The surface this antibody covers is built around a loop with a run of phenylalanine, proline and leucine, flanked by strands and a short helical stretch. It belongs to an FeS cluster biogenesis domain-containing protein from Chloroflexota.

Target sequence: MKISDKAKQELLKIRTDRLKDPTKTLKIVTFPLWQGEGDFGIVIQEKFDTDVIIKDENGSELLSVDAHISETVEKAALDFIVVNNMPSFKIDIY

Starting antibody Fv: VH: QVQLQESGPGLVKPSETLSLTCTVSGFSSSRYTDHWVRQAPGKGLEWLGVIKNDTNPKYNTPFTSRLTISVDTSKNQFSLKLSSVTAADTAVYYCARFDSQYDFHWGQGTLVTVSS VL: EIVLTQSPDFQSVTPKEKVTITCRASQSVHLVLHWYQQKPDQSPKLLIKHTSASDSGIPSRFSGSGSGTDFTLTINSLEAEDAATYYCQQISKPTVTFGQGTKLEIK

Predicted structure:
């Protein structure tokens, strides 16, 4: 997965500000667990030992993903953009 | 062990509303979605819809005008109402919960017959 | 909506033979494709999740494969207890869909 610098910064900020429960993490999810816009969302959810971990260049965890969808996520790009004055994550599959 | 149990009347008159409740026990995950699936006698599985917590249910297209799915999180229950039923709505109705590991947990199913 | 078309609709099979059931999707299935077994008067039982991963306690004679629009369930050495109806299932926005089913009977 390609992750823009803006998206990395925002993910690390969210982890610091919102991720208080050590049994949980930021995860990429799909329908039906994600029902917002686009095919993918980022939510706070339980950790599993089988999760695939996406890290930054320093080895810090950015995101987790269920192993069963990791191949599809690997082909995606994650950005953080402003659309109509609303900041949001954007995930695109090639 | 996760257990789902359907409950409600097994017989419904034509033009009335079919109403079912699913009670869930033994489930501890913080993220899940609740689904209804039915199977007419001798036919295949038909997905009816999904609800996440208490908002924004999604329905299979043929049912959008007749189907209501709702949640009572305080009772660990979710419900189905299908209005204006006909004999074509006679089926075994399954409730199911989709977990954060992408698995469905199924109820045993309950037969609902639409007849005069 | 993604339509799943299974083949065959019905097959009469001799024990110990290899059985192949196909599931063709009207659009590419990128995320979730499951296989279920259903015996008479029972709820569906998950066999294969995510195309190829066996669920806990499933006999090794069951396997799944495929990608994109073409998926296969294989029973390498059929046993009499495998007489059932088999369904493929996909989970993609905005709906969940099932194939029409494949009924296996023992000769």
């Amino acid at each position: 997965m390609k992750i823009s610098d803006k998206a990395k910064q925002e993910l690390l900020k969210i982890r610091t500000d919102r991720l208080k429960d050590p049994t949980k993490t930021l995860k990429i999810v799909t329908f039906p667990l994600w029902q917002g816009e686009g095919d993918f969302g980022i939510v706070i959810q339980e950790k599993f030992d089988t999760d695939v971990i996406i890290k930054d260049e320093n080895g810090s965890e950015l995101l987790s993903v269920d192993a069963h969808i990791s191949e599809t996520v690997e082909k995606a790009a994650l950005d953080f953009i402003v659309v109509n004055n609303m900041p949001s994550f954007k995930i695109d599959i090639y | 062990q996760v257990q789902l149990q359907e409950s409600g009347p097994g017989l419904v008159k034509p033009s009335e509303t079919l109403s079912l409740t699913c009670t869930v026990s033994g489930f501890s995950s913080s993220r899940y979605t609740d689904h209804w699936v039915r199977q007419a006698p001798g036919k295949g599985l038909e997905w009816l819809g999904v609800i996440k917590n208490d908002t924004n249910p999604k329905y299979n297209t043929p049912f959008t005008s007749r189907l209501t799915i709702s949640v009572d999180t305080s009772k660990n229950q979710f419900s189905l109402k299908l209005s204006s039923v006909t004999a074509a709505d006679t089926a075994v109705y399954y409730c199911a919960r989709f977990d954060s590991q992408y698995d469905f947990h199924w109820g045993q199913g309950t037969l609902v017959t639409v007849s005069s | 909506e993604i339509v799943l078309t299974q083949s065959p609709d019905f097959q009469s099979v001799t024990p110990k033979e290899k059985v192949t059931i196909t599931c063709r999707a009207s659009q590419s299935v990128h995320l979730v494709l499951h296989w279920y077994q259903q015996k008479p008067d029972q709820s569906p039982k998950l066999l294969i999740k995510h195309t190829s991963a066996s669920d806990s306690g499933i006999p090794s004679r069951f396997s799944g494969s495929g990608s994109g629009t073409d998926f296969t369930l294989t029973i390498n050495s059929l046993e009499a207890e495998d007489a059932a109806t088999y369904y493929c299932q996909q989970i993609s926005k905005p709906t969940v869909t099932f194939g029409q089913g494949t009924k296996l009977e023992i000769k």

Residues are numbered sequentially along each chain, not by an antibody scheme. Every structure and every shift in binding described here comes from computation, with nothing measured. Each mutant is made from the running best and compared with it, beginning with the starting design.

What does light-chain P94->T do in CDR-L3? Predicted binding is reduced. The proline only grazes target F31, and the threonine cannot be placed reliably. Since proline restricts the backbone, its value may lie in shaping the loop. The starting design remains the running best.

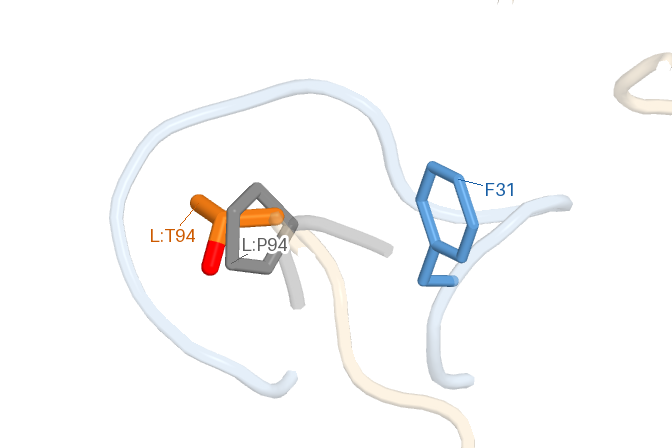
Light-chain P94->T beside target F31, with the old side chain in gray, the new one in orange and target residues in blue. Dashes in these pictures mark polar contacts in a single prediction; a bond that most other predictions lack is treated as absent in the text.

How do heavy-chain S28->H, T33->W and K58->H fare together? The mutant is a far poorer predicted binder and is dropped. Heavy-chain T33 rests against target P32, while heavy-chain S28 and K58 just brush target E46 and Q35, respectively. Tryptophan may crowd the proline, but with three replacements and no dependable structure, none can be singled out.

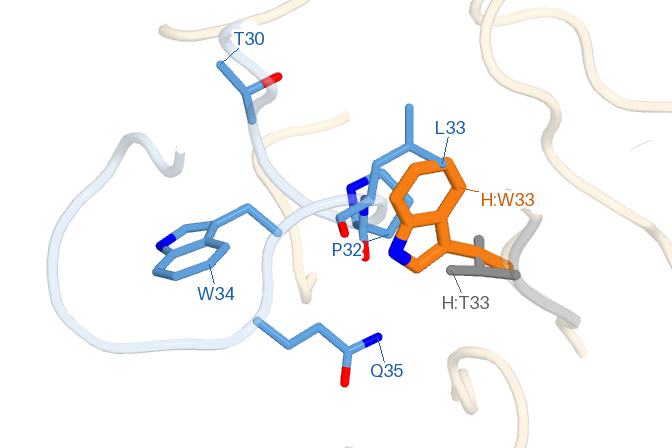
Heavy-chain T33->W, overlaid on the earlier pose, near target P32, L33 and W34.

What happens when light-chain K93->E reverses a charge in CDR-L3? Predicted binding is sharply reduced, so the lysine stays. It lies against target F31 and hydrogen-bonds to the backbone of target G36 and G38. Glutamate's position is uncertain, but its side chain cannot donate such bonds and might be repelled by target E37 and D39.

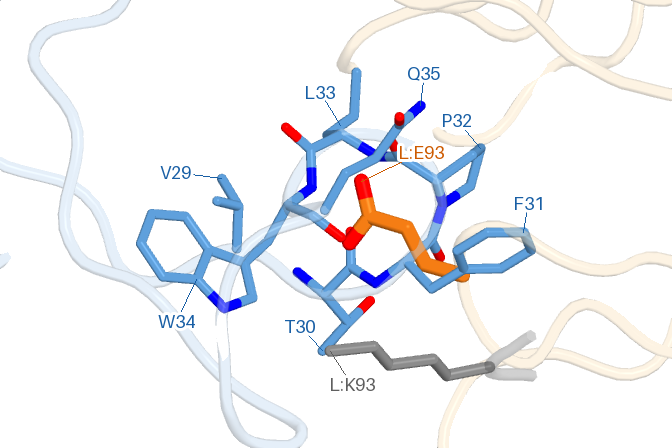
Light-chain K93->E, overlaid on the earlier pose, with target residues V29 through Q35.

What comes of combining heavy-chain Y32->Q with light-chain I91->L and K93->I? This mutant underperforms in silico and is set aside. Heavy-chain Y32 has only a glancing contact with target L33, whereas light-chain I91 sits against target F31 and P32. The new contacts are unresolved. Isoleucine lacks the lysine's hydrogen-bonding amine, which is one possible cost among the three replacements.

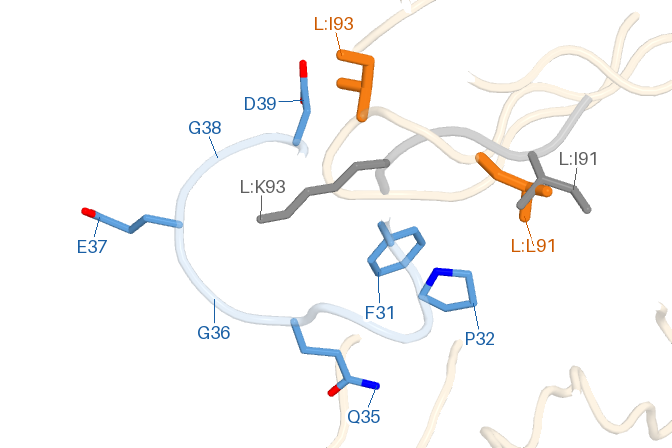
Light-chain K93->I and I91->L near target F31, P32, G36 and G38.

How does heavy-chain T33->R behave by itself? It is expected to give a much weaker binder and is not kept. The compact CDR-H1 threonine meets target P32, while arginine yields no trustworthy pose. Taken with the tryptophan mutant, this suggests little room for a large side chain here.

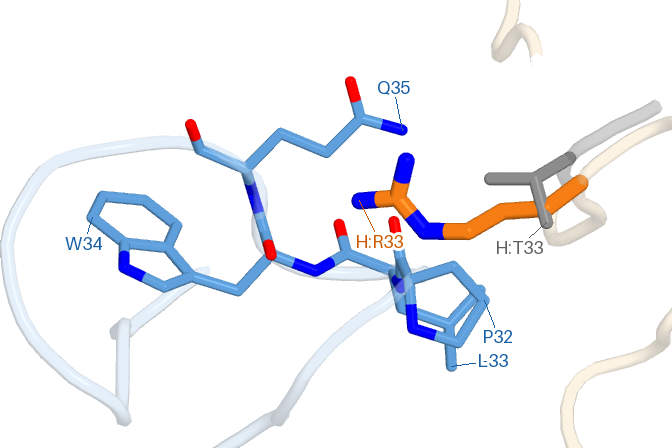
Heavy-chain T33->R, overlaid on the earlier pose, beside target P32, L33, W34 and Q35.

What follows when heavy-chain H35->F exchanges one ring for another? The modelled interface deteriorates, and histidine is retained. This CDR-H1 residue also contacts target P32. Phenylalanine is larger and has no ring nitrogens, so either size or polarity could matter, but the mutant's structure is too uncertain to say which.

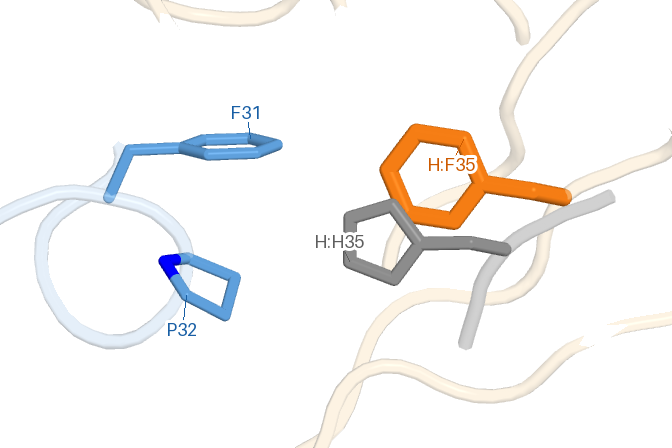
Heavy-chain H35->F next to target F31 and P32.

What is the joint effect of heavy-chain F98->Y and Y102->G with light-chain P94->T? The mutant underperforms badly in silico, has no settled pose and is discarded. In CDR-H3, heavy-chain F98 covers target P32 and L33, while heavy-chain Y102 hydrogen-bonds to target T30 and leans on target L33 and D66. Glycine removes that whole tyrosine side chain, a plausible cost, though the light-chain replacement was already unfavorable alone.

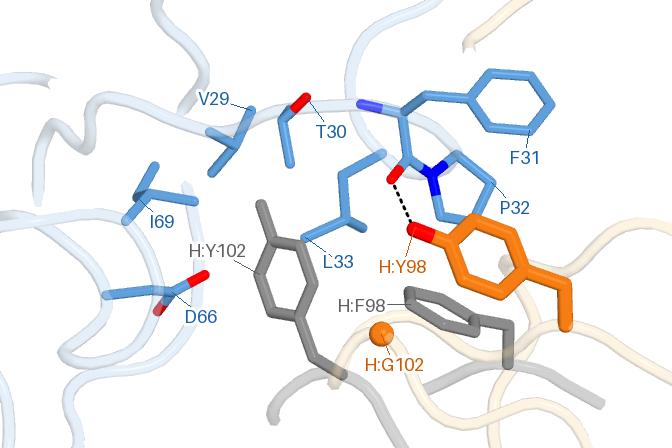
Heavy-chain Y102->G and F98->Y among target T30, P32, L33 and D66.

Does light-chain S92->L alter predicted binding? It reduces it, and the running best is unchanged. This CDR-L3 serine scarcely reaches target F31, and leucine cannot be positioned with confidence. The contacts do not explain the loss, but added hydrophobicity alone is evidently not enough.

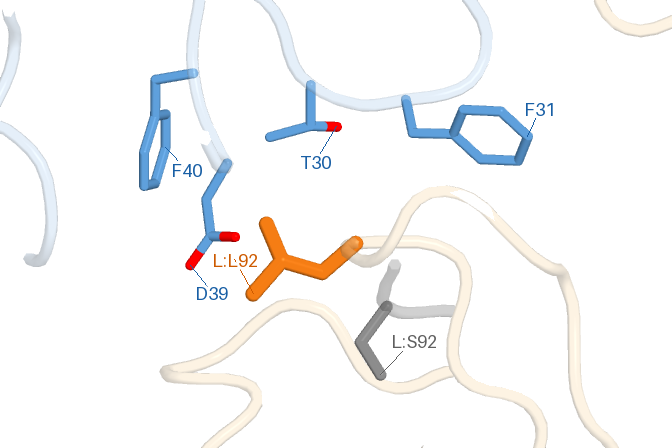
Light-chain S92->L with target T30, F31, D39 and F40.

Where does heavy-chain D99->K leave the design? It becomes a poorer predicted binder, so aspartate stays. The aspartate makes only marginal contact with target L33, and the lysine's contacts are unknown. An effect on the shape of CDR-H3 is possible, though the contacts offer no explanation.

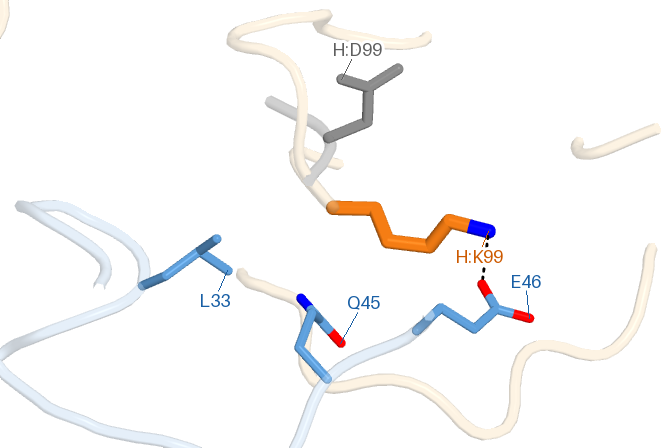
Heavy-chain D99->K near target L33, Q45 and E46.

And what of the neighboring replacement, heavy-chain S100->E? The modelled interface deteriorates severely, and the mutant is dropped. Serine fits against target Q45. No reliable arrangement emerges for glutamate, but a longer, negative side chain may be unwelcome so near target E46.

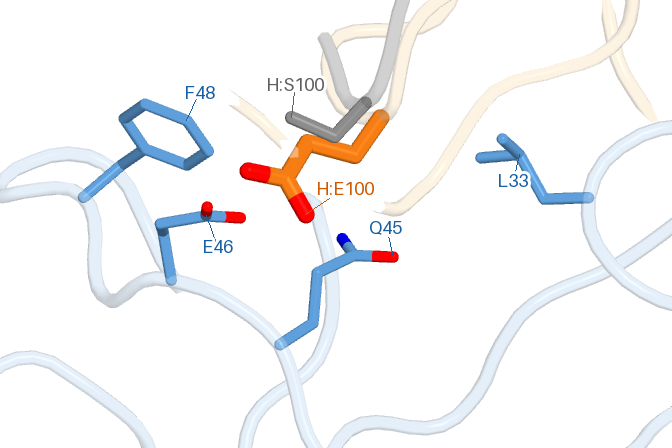
Heavy-chain S100->E, overlaid on the earlier pose, with target Q45, E46 and F48.

How does heavy-chain V50->W perform alongside light-chain I91->M and S92->M? A weaker binder is expected, and none of the three is kept. The CDR-H2 valine lightly touches target F31, P32 and Q35, and both light-chain positions also face target F31. Three longer side chains might overfill this region, although there is no firm structure to confirm it.

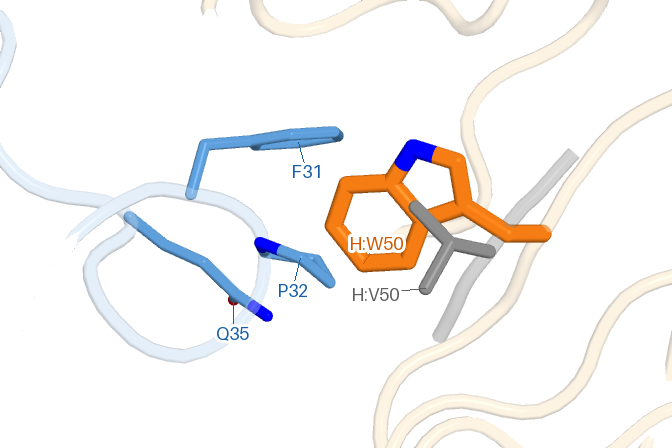
Heavy-chain V50->W facing target F31, P32 and Q35.

What does heavy-chain Q101->D bring to CDR-H3? It underperforms in silico, so glutamine remains. Glutamine lies along target F48, and where aspartate would sit is unclear. Being shorter and charged, it is probably a poorer partner for an aromatic ring, and target D66 may repel it.

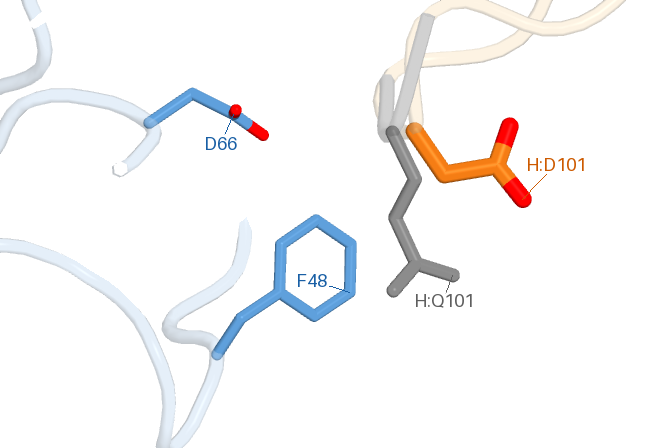
Heavy-chain Q101->D with target F48 and D66.

What if heavy-chain Q101->N comes with light-chain I91->V and T95->N? Predicted binding is reduced, leaving the starting design as the running best. The first two replacements shorten side chains that reach target F48 and the target F31 and P32 pair, respectively, while light-chain T95 only skims target F31. Lost reach is a reasonable guess, but the pose is uncertain and the effects cannot be separated.

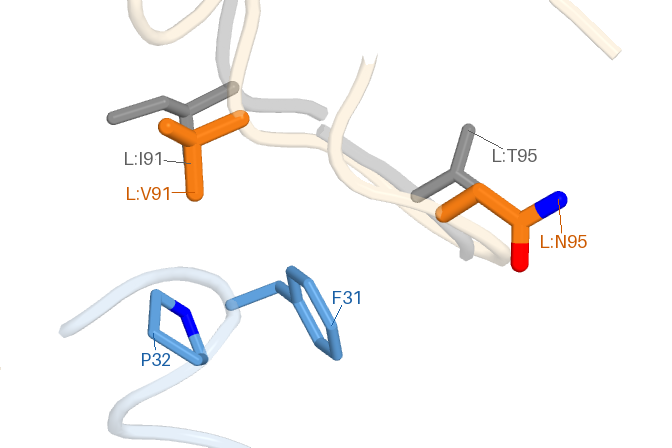
Light-chain I91->V and T95->N beside target F31 and P32.

How does the design respond to heavy-chain F98->W with light-chain K49->E and P94->Y? It is a much poorer predicted binder, with no dependable pose, and is not carried forward. Tryptophan enlarges the ring that meets target P32 and L33. The framework lysine and the CDR-L3 proline have only faint contacts, with target H68 and F31, respectively. Crowding, charge reversal or altered loop shape could each contribute.

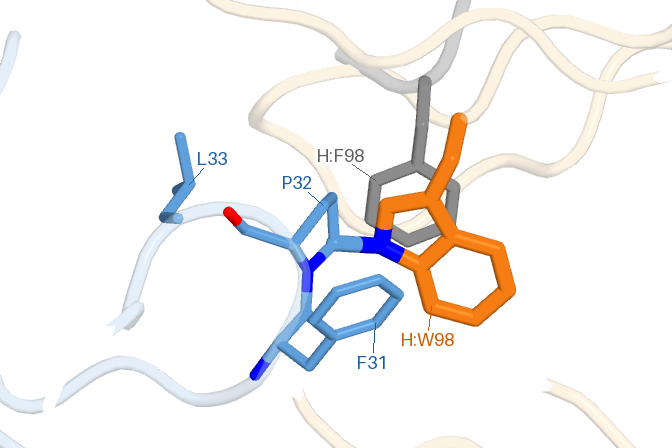
Heavy-chain F98->W near target F31, P32 and L33.

What results from light-chain S92->W? Predicted binding is greatly improved, and this mutant becomes the running best. Where serine hardly met target F31, tryptophan spreads across target D39, F40, T72 and I93. Nearby, light-chain H30 gains contact with target T72 and I93, and light-chain L31 trades target T30 for E71.

Two hydrogen bonds are lost, from heavy-chain Y102 to target T30 and from light-chain K93 to the backbone of target G36, but the new packing apparently outweighs them. Leucine was unfavorable here, as was a combination containing methionine, so the likely advantage is the reach and broad, flat face of the indole ring.

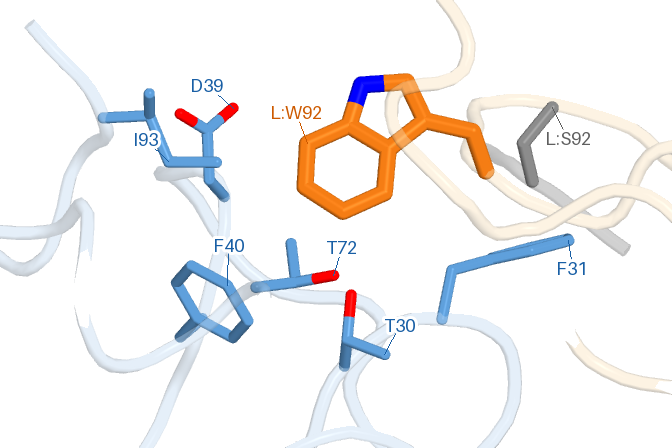
Light-chain S92->W with target F31, D39, F40, T72 and I93.

With that tryptophan in place, what does light-chain H30->D do? The mutant is expected to be a far weaker binder, so histidine is kept. This CDR-L1 histidine rests on target T72 and I93. Aspartate instead contacts target I69 and hydrogen-bonds to both the side chain and backbone of target T72, but brings its negative charge close to target E71. Among other shifts, heavy-chain Y102 loses its bond to the backbone of target T30. Repulsion and lost contacts probably cost more than the new bonds return.

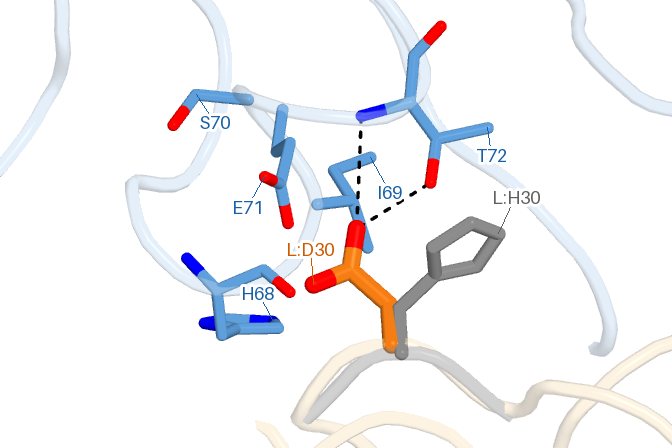
Light-chain H30->D, with the earlier binder overlaid on the new pose, near target I69, E71 and T72.

What do heavy-chain R31->F and V50->L do together with light-chain H50->T? The mutant outperforms the running best in silico and takes its place. In CDR-H1, phenylalanine keeps the arginine's contacts with target V43 and Q45 and adds the hydrophobic target residues V29 and L33. In CDR-H2, leucine settles against target F31, where valine had only brushed target Q35. In CDR-L2, threonine touches target H68, as histidine did.

Heavy-chain S30 loses its hydrogen bonds to target E46, and heavy-chain S100 its contact with target Q45. Wider nonpolar contact plausibly compensates, though this mutant alone cannot apportion the credit.

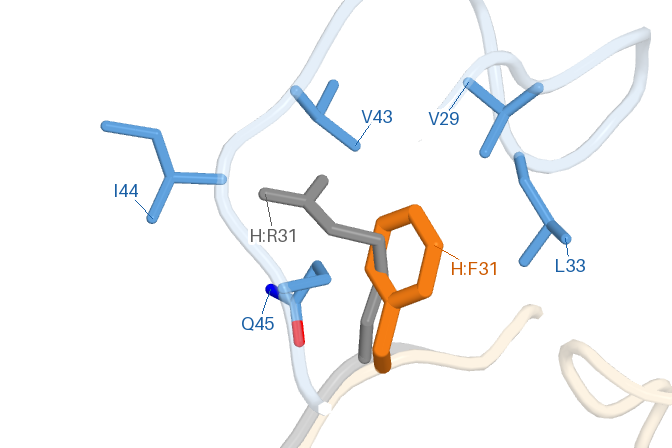
Heavy-chain R31->F among target V29, L33, V43 and Q45.

What happens when light-chain T50->H returns that position to histidine? The modelled interface improves, and the replacement is kept. Both residues lie against target H68, but histidine also hydrogen-bonds to its backbone. Heavy-chain Y102 shifts its hydrogen bond from the side chain of target T30 to the backbone and gains contact with target T30 and L33. This suggests that the previous gain came from one or both heavy-chain replacements, despite the threonine. A favorable combination can hide an unfavorable member.

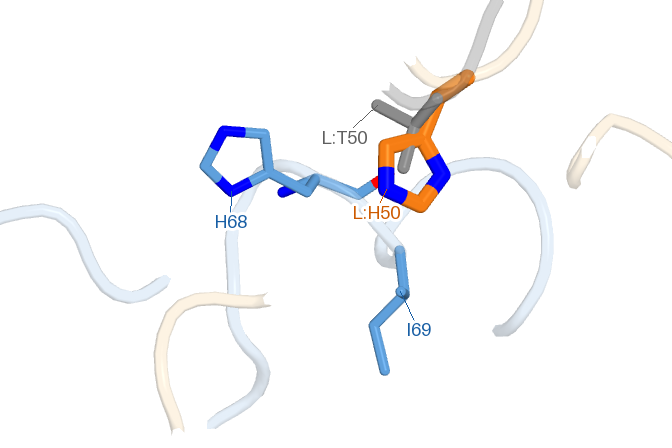
Light-chain T50->H beside target H68 and I69.

The best design overall carries heavy-chain R31->F and V50->L and light-chain S92->W. It is a far better predicted binder than the starting design, and its interface is modelled with confidence.

Its sequence: VH: QVQLQESGPGLVKPSETLSLTCTVSGFSSSFYTDHWVRQAPGKGLEWLGLIKNDTNPKYNTPFTSRLTISVDTSKNQFSLKLSSVTAADTAVYYCARFDSQYDFHWGQGTLVTVSS VL: EIVLTQSPDFQSVTPKEKVTITCRASQSVHLVLHWYQQKPDQSPKLLIKHTSASDSGIPSRFSGSGSGTDFTLTINSLEAEDAATYYCQQIWKPTVTFGQGTKLEIK

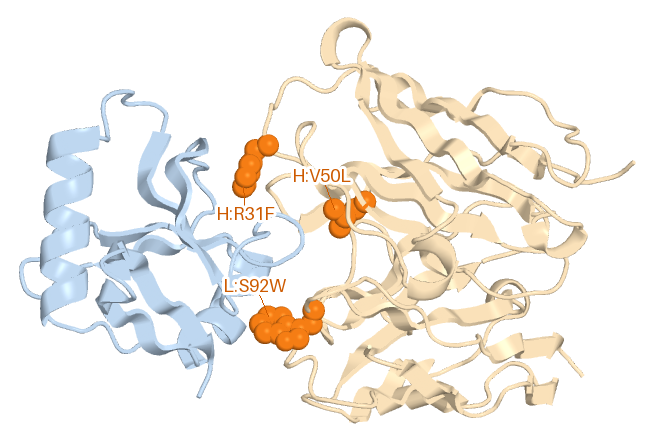
The whole final complex, with the target in pale blue, the binder in pale orange and the side chains that differ from the start as orange spheres.

Against this target, the predictions favor a close, largely nonpolar fit around target F31, P32 and L33. Heavy-chain T33, H35, L50 and F98 and light-chain I91 supply it, with a compact side chain preferred at heavy-chain position 33. Aromatic rings extend the interface outward. The clearest case is light-chain W92 against target F40 and I93, while heavy-chain F31, against target V29 and V43, has support only in combination with heavy-chain L50.

Around that core, the predictions favor side chains that both pack and hydrogen-bond: heavy-chain Y102 at target T30, light-chain H50 at target H68, and light-chain K93, which in the final model bonds to the backbone of target G38 and forms a salt bridge with target D39. They also favor keeping light-chain H30 and P94 and heavy-chain D99 and Q101. They disfavor indiscriminate bulk around target P32 and, most consistently, new negative charges at light-chain positions 30 and 93 or heavy-chain positions 100 and 101, all of which face a surface with acidic residues of its own.